# Tuning a nanobody against a bacterial TNase-like domain-containing protein

The target, a bacterial TNase-like domain-containing protein: MKHVIAFVLLLAVSASAHADFDGRVVKVADGDTVTVLHNREQVRVRLGSIDAPEKRQAFGTRSQQHLSALVFGRTVRVVEDGKDRYGRTIGVLHVQGVNVNREMVRAGMAWAYTDYLNDRLMPVLEIQARVSGTGLWADPHPVAPWQFRRNEAAARRAKKAQN

The starting nanobody, numbered sequentially along its chain: EVQLLESGGGEVQPGGSLRLSCAASGFTFSSSWMHWYRQAPGKQREWVSTILDDGATYYAESVKGRFTISRDNAKNTLYLQMSSLRAEDTAVYYCARGDEKNYQDLVWGQGTLVTVKP

Structure prediction before any mutation:
Amino acid sequence: MKHVIAFVLLLAVSASAHADFDGRVVKVADGDTVTVLHNREQVRVRLGSIDAPEKRQAFGTRSQQHLSALVFGRTVRVVEDGKDRYGRTIGVLHVQGVNVNREMVRAGMAWAYTDYLNDRLMPVLEIQARVSGTGLWADPHPVAPWQFRRNEAAARRAKKAQN
Amino acid sequence: EVQLLESGGGEVQPGGSLRLSCAASGFTFSSSWMHWYRQAPGKQREWVSTILDDGATYYAESVKGRFTISRDNAKNTLYLQMSSLRAEDTAVYYCARGDEKNYQDLVWGQGTLVTVKP
Repeated sequence: MKHVIAFVLLLAVSASAHADFDGRVVKVADGDTVTVLHNREQVRVRLGSIDAPEKRQAFGTRSQQHLSALVFGRTVRVVEDGKDRYGRTIGVLHVQGVNVNREMVRAGMAWAYTDYLNDRLMPVLEIQARVSGTGLWADPHPVAPWQFRRNEAAARRAKKAQN
Repeated sequence: EVQLLESGGGEVQPGGSLRLSCAASGFTFSSSWMHWYRQAPGKQREWVSTILDDGATYYAESVKGRFTISRDNAKNTLYLQMSSLRAEDTAVYYCARGDEKNYQDLVWGQGTLVTVKP
């Protein structure tokens, strides 16, 4: 009896870790952020394991347009992997058997998130895109989105110090 | 010094099979990520397959189900078993070495030519 109860408790803990859901993509904000309509609720989803060029960054519009072509207006499956500090769901999107997060990297539309390797294929796909000069890798000196964000923050601080 | 030497290329009829080998030296093979790439005349080099240090394998969609990547860590050798070959598989095939820490810094072999003839 004790071993059966312990087994049931372990299953209950495991079942609470992740949730998948389906929903229609109603907005694509940039190359790694969408809004999914699920049960009449709008859920903001940040694509996990990738970092896309910022909207104001070089290649940002192309990255957003590529994601839109893959998902906008379609029903996607969202594999949820927590939330960020802004309340966005972190997730992996699937449509018609395609892993959208992986496709963004394969196409040279986003960077692999190298500081945290939840998906070990992501660096392999980025290497493929770099070697082929695909998407953003056609630029010989691309700036990473995290570096772009740091550069913008430094410029704001320098401007404020002038005043 | 890192060395990668591909072999096993040649001419084959459509639907045929070839096994490519890549002999590796000058680094810790068992902890490396190993790749096959190919380059057809006038085209950009393209990814074919990868095997990680833990044995996980990945394939380009165009070769999935027809090609098998494998490694023998005791012999420091990478393999590509190619079957159901098609004309579009004609290319120079390159072995490449990387690692998780510096995954974008590939080291390349000299290549071996595979020709699929009608």

All structures and effects described here are a model's predictions, plausible but untested by experiment.

## Round 1: binder positions 50 and 52

The change of T to V at position 50 and L to V at position 52 seems to hurt predicted binding. In the binder's CDR2, T50 rests on target V124 and L52 on target R120. The variant has no reliable modelled pose. Losing either the hydroxyl or leucine's reach could be responsible, and the starting design remains the running best.

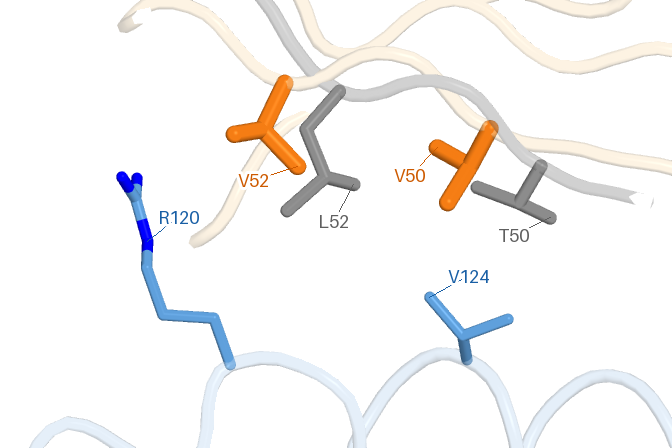
T to V at position 50 and L to V at position 52, with old side chains gray, new ones orange, and target R120 and V124 blue. Throughout, dashed lines are the polar contacts of just the one model drawn; the text follows the consensus of the predictions, so the two can differ.

## Round 2: binder positions 53 and 54

Due to D to R at position 53 and D to F at position 54, the modelled interaction is severely undermined. Both aspartates form salt bridges with target R120, and the variant cannot be placed with confidence. Removing both acids while putting a positive charge near an arginine is the likely cause.

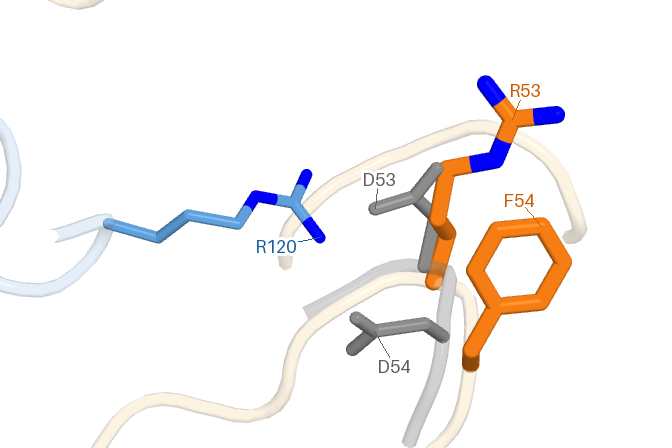
D to R at position 53 and D to F at position 54, overlaid on the earlier pose with target R120.

## Round 3: binder positions 53 and 58

Compared with the running best, the binder carrying D to E at position 53 and Y to F at position 58 shows a predicted gain in affinity. E53 keeps the salt bridge to target R120. F58 still lies against target L121 and now meets R120 too. A longer acid or a less polar ring may suit this spot, but their effects cannot be separated. Both swaps are carried forward.

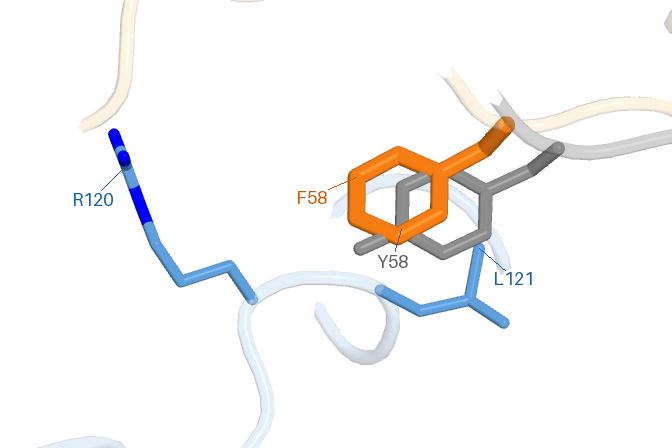
Y to F at position 58, with target R120 and L121.

## Round 4: binder positions 50 and 52

Flag on T to S at position 50 and L to I at position 52: a large predicted affinity loss. No dependable pose emerges. Serine removes a methyl group beside target V124, and isoleucine shifts a branch beside target R120, so shape may matter at either position.

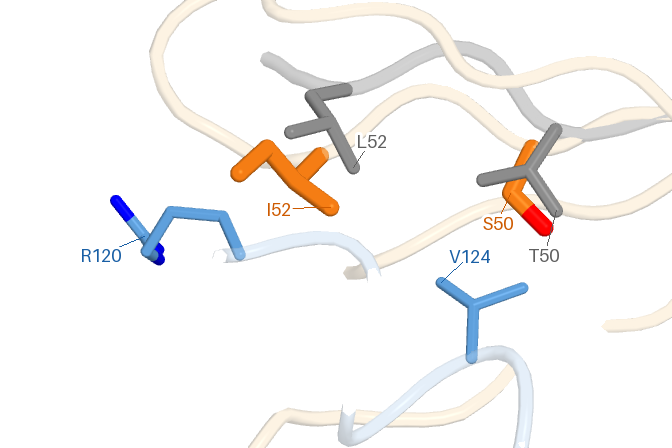
T to S at position 50 and L to I at position 52, with target R120 and V124.

## Round 5: binder position 35

The variant with H to V at position 35 is predicted to bind far more weakly than the running best. H35, in CDR1, only grazes target I127, yet valine leaves the pose uncertain. So slight a contact does not explain the loss.

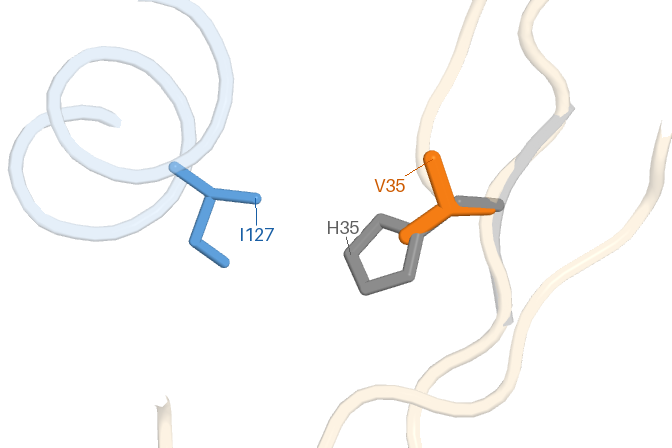
H to V at position 35, overlaid on the earlier pose with target I127.

## Round 6: binder positions 54 and 103

Swapping D to V at position 54 and Y to F at position 103 is expected to lower affinity sharply. D54 pairs with target R120. Y103, in CDR3, lies across target T114, P123, E126 and I127 and hydrogen-bonds to E126. The variant lacks both the charge and the hydroxyl and finds no clear pose, with neither swap singled out.

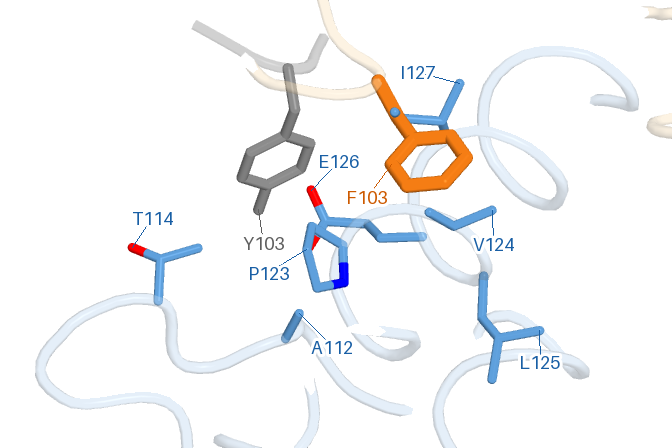
Y to F at position 103, overlaid on the earlier pose near target T114, P123, E126 and I127.

## Round 7: binder positions 53 and 103

The change of E to D at position 53 and Y to W at position 103 seems to hurt in the model. D53 retains the bridge to target R120. W103 trades target T114 for A112 and loses the hydrogen bond to E126, while binder W108 leaves target V131. The bulkier ring may shift the binder, though the shorter acid could also contribute.

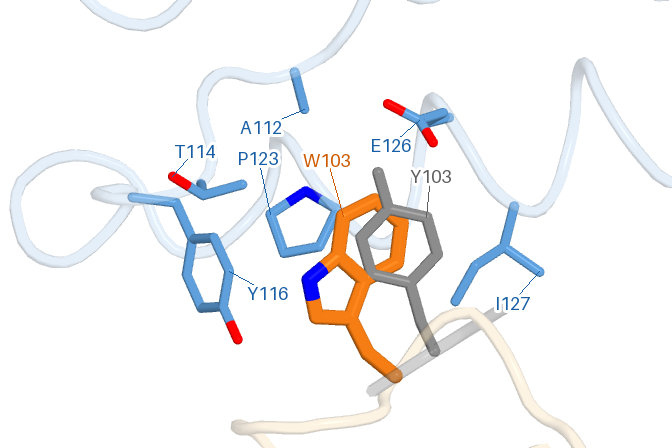
Y to W at position 103, near target A112, T114, P123, E126 and I127.

## Round 8: binder position 57

Due to T to I at position 57, the predicted interaction is reinforced. Neither side chain makes lasting contact with the target, but binder W33 gains packing against target I127. The effect is presumably indirect, perhaps through how CDR2 sits. I57 joins the running best.

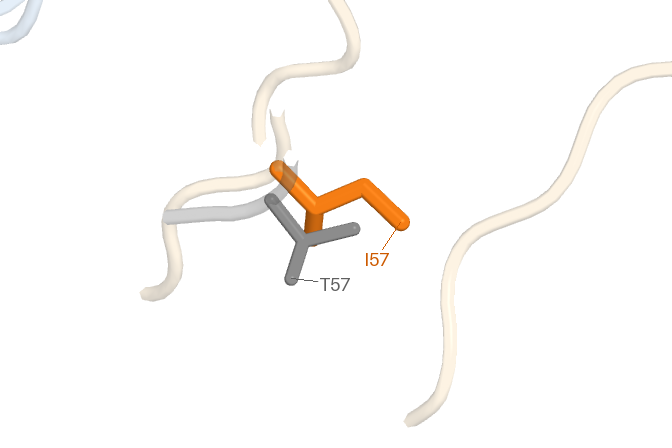
T to I at position 57, with no target residue close enough to draw.

## Round 9: binder position 35

Against the running best, the binder carrying H to E at position 35 shows a steep loss of computed affinity. Histidine's glancing contact with target I127 gives way to an unresolved pose. Since valine and glutamate both fare badly, H35 may support the shape of the binder's own surface.

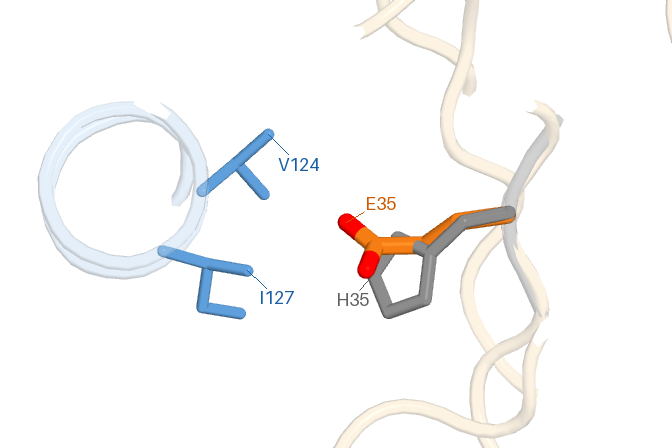
H to E at position 35, overlaid on the earlier pose with target V124 and I127.

## Round 10: binder positions 58 and 106

Flag on F to L at position 58 and L to V at position 106: a major affinity loss is expected. F58 covers target R120 and L121, and L106 meets target I127. The variant has no trustworthy pose, plausibly because one or both smaller side chains leave a gap.

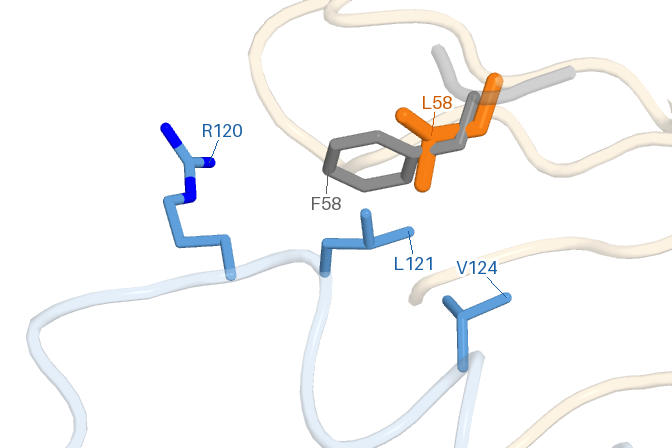
F to L at position 58, with target R120, L121 and V124.

## Round 11: binder position 52

The variant with L to N at position 52 is modelled as a much weaker binder than the running best. Leucine leans on target R120, whereas asparagine yields no settled pose. Arginine has a hydrocarbon stem, which probably suits a nonpolar neighbour better than an amide.

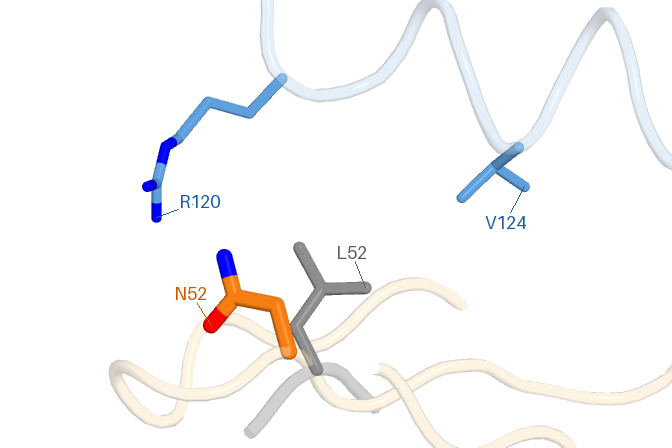
L to N at position 52, with target R120 and V124.

## Round 12: binder positions 54 and 106

Swapping D to I at position 54 and L to Y at position 106 is expected to lower affinity greatly. One swap removes an acid paired with target R120, and the other puts a large ring where leucine meets target I127. The pose becomes uncertain, and either could be to blame.

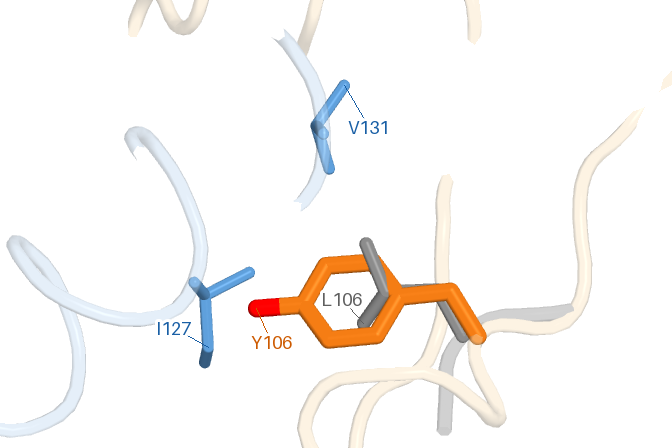
L to Y at position 106, overlaid on the earlier pose with target I127 and V131.

## Round 13: binder position 98

The change of G to S at position 98 seems to help predicted binding. Glycine has no consistent target contact, while serine brushes target I127. The hydrogen bond from binder Y103 to target E126, which has lapsed in the running best, returns. Serine is less flexible than glycine and may steady CDR3. S98 is carried forward.

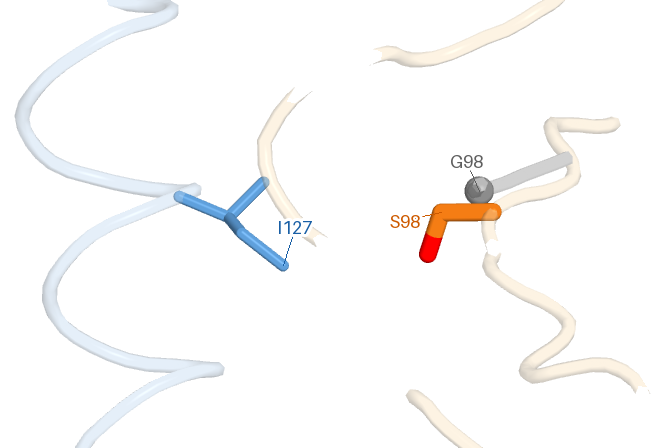
G to S at position 98, with target I127.

## Round 14: binder position 104

With Q to N at position 104, the modelled strength of the interaction is essentially undisturbed. N104 keeps the packing against target R130 and adds hydrogen bonds to target E126 and R130, but binder R45 loses target V131. These changes may cancel, and Q104 stays.

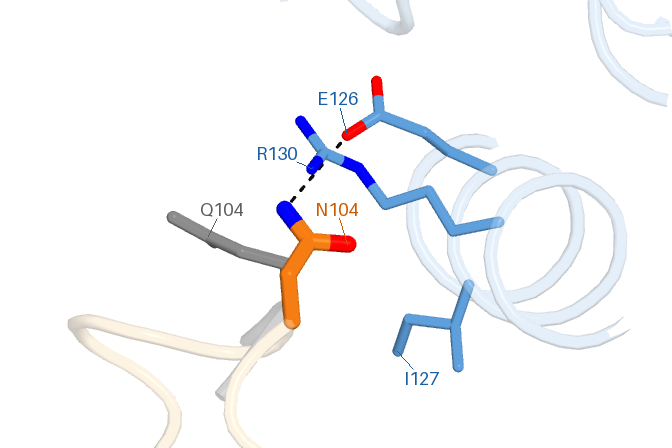
Q to N at position 104, with target E126, I127 and R130.

## Round 15: binder positions 52 and 104

Compared with the running best, the binder carrying L to E at position 52 and Q to S at position 104 shows a large predicted loss of affinity. S104 still touches target R130. E52 adds a salt bridge to target R120, but E53 loses its own, suggesting that the acids compete. Binder W33 also loses target I127, and binder F58 loses a contact it has by now gained with target V124.

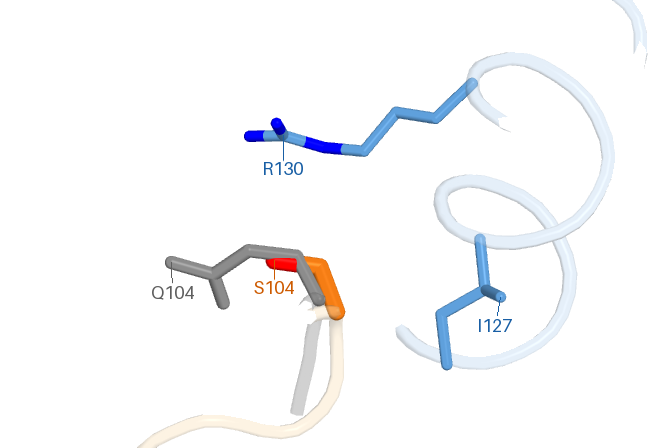
Q to S at position 104, with target I127 and R130.

## Round 16: binder position 58

Flag on F to V at position 58: a severe drop in computed affinity. F58 spans target R120, L121 and V124, whereas valine reaches only L121. Binder W33 also parts from target I127. This patch appears to need the breadth of a ring.

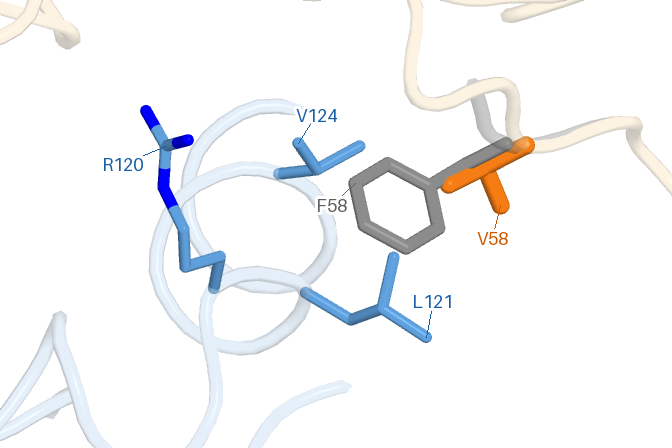
F to V at position 58, with target R120, L121 and V124.

## Round 17: binder position 106

The variant with L to F at position 106 is predicted to be far weaker than the running best. Both side chains contact target I127, but with phenylalanine present, binder W33 no longer does. The ring may crowd a space that leucine fits.

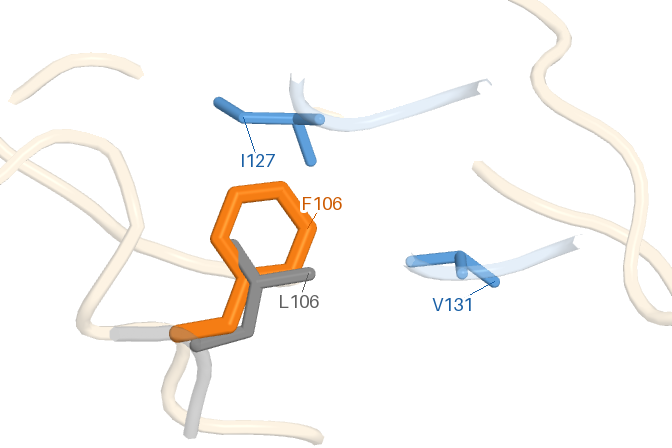
L to F at position 106, with target I127 and V131.

## Round 18: binder position 103

Swapping Y to I at position 103 is expected to leave affinity about intact. Isoleucine keeps target P123 and I127 but gives up E126, hydrogen bond included, while binder W33 gains target V124. Nonpolar packing may compensate for the lost bond. The running best keeps Y103.

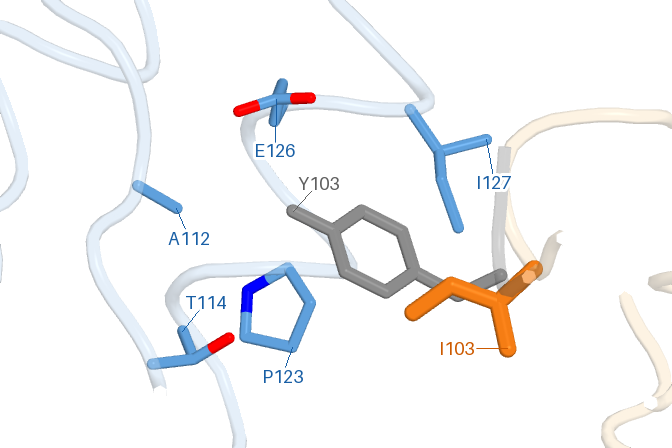
Y to I at position 103, near target P123, E126 and I127.

## What this target wants from a binder

The overall best design carries D to E at position 53, T to I at position 57, Y to F at position 58 and G to S at position 98. It is predicted to bind far better than the start, with a confidently modelled interface.

Its sequence: EVQLLESGGGEVQPGGSLRLSCAASGFTFSSSWMHWYRQAPGKQREWVSTILEDGAIFYAESVKGRFTISRDNAKNTLYLQMSSLRAEDTAVYYCARSDEKNYQDLVWGQGTLVTVKP

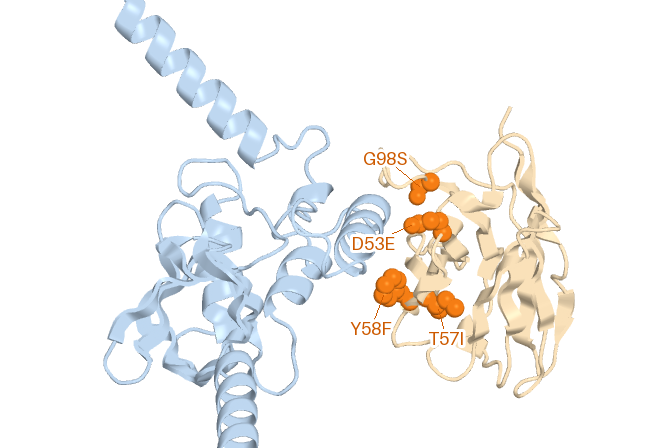
The final complex, with the target pale blue, the binder pale orange and side chains that differ from the start as orange spheres.

Around target R120, the predictions favor acids at binder positions 53 and 54, leucine at 52 and phenylalanine at 58, whose ring also covers target L121 and V124. The evidence for the acids, as for binder T50, comes only from paired swaps.

Along the target helix from P123 to V131, they favor well-fitted nonpolar packing: leucine at binder position 106 and tyrosine or isoleucine at 103, with either glutamine or asparagine at 104 beside target R130. Binder W33 and the framework residues Y37, R45, W47 and W108 complete this face, though no swap tests them. Binder H35, I57 and S98 are favored despite little or no target contact, probably as structural support.

The predictions argue against removing the acid pair, making position 52 polar, shrinking 58, putting a ring at 106, or replacing H35 with valine or glutamate. An added hydrogen bond or salt bridge need not raise predicted affinity when contacts elsewhere are lost.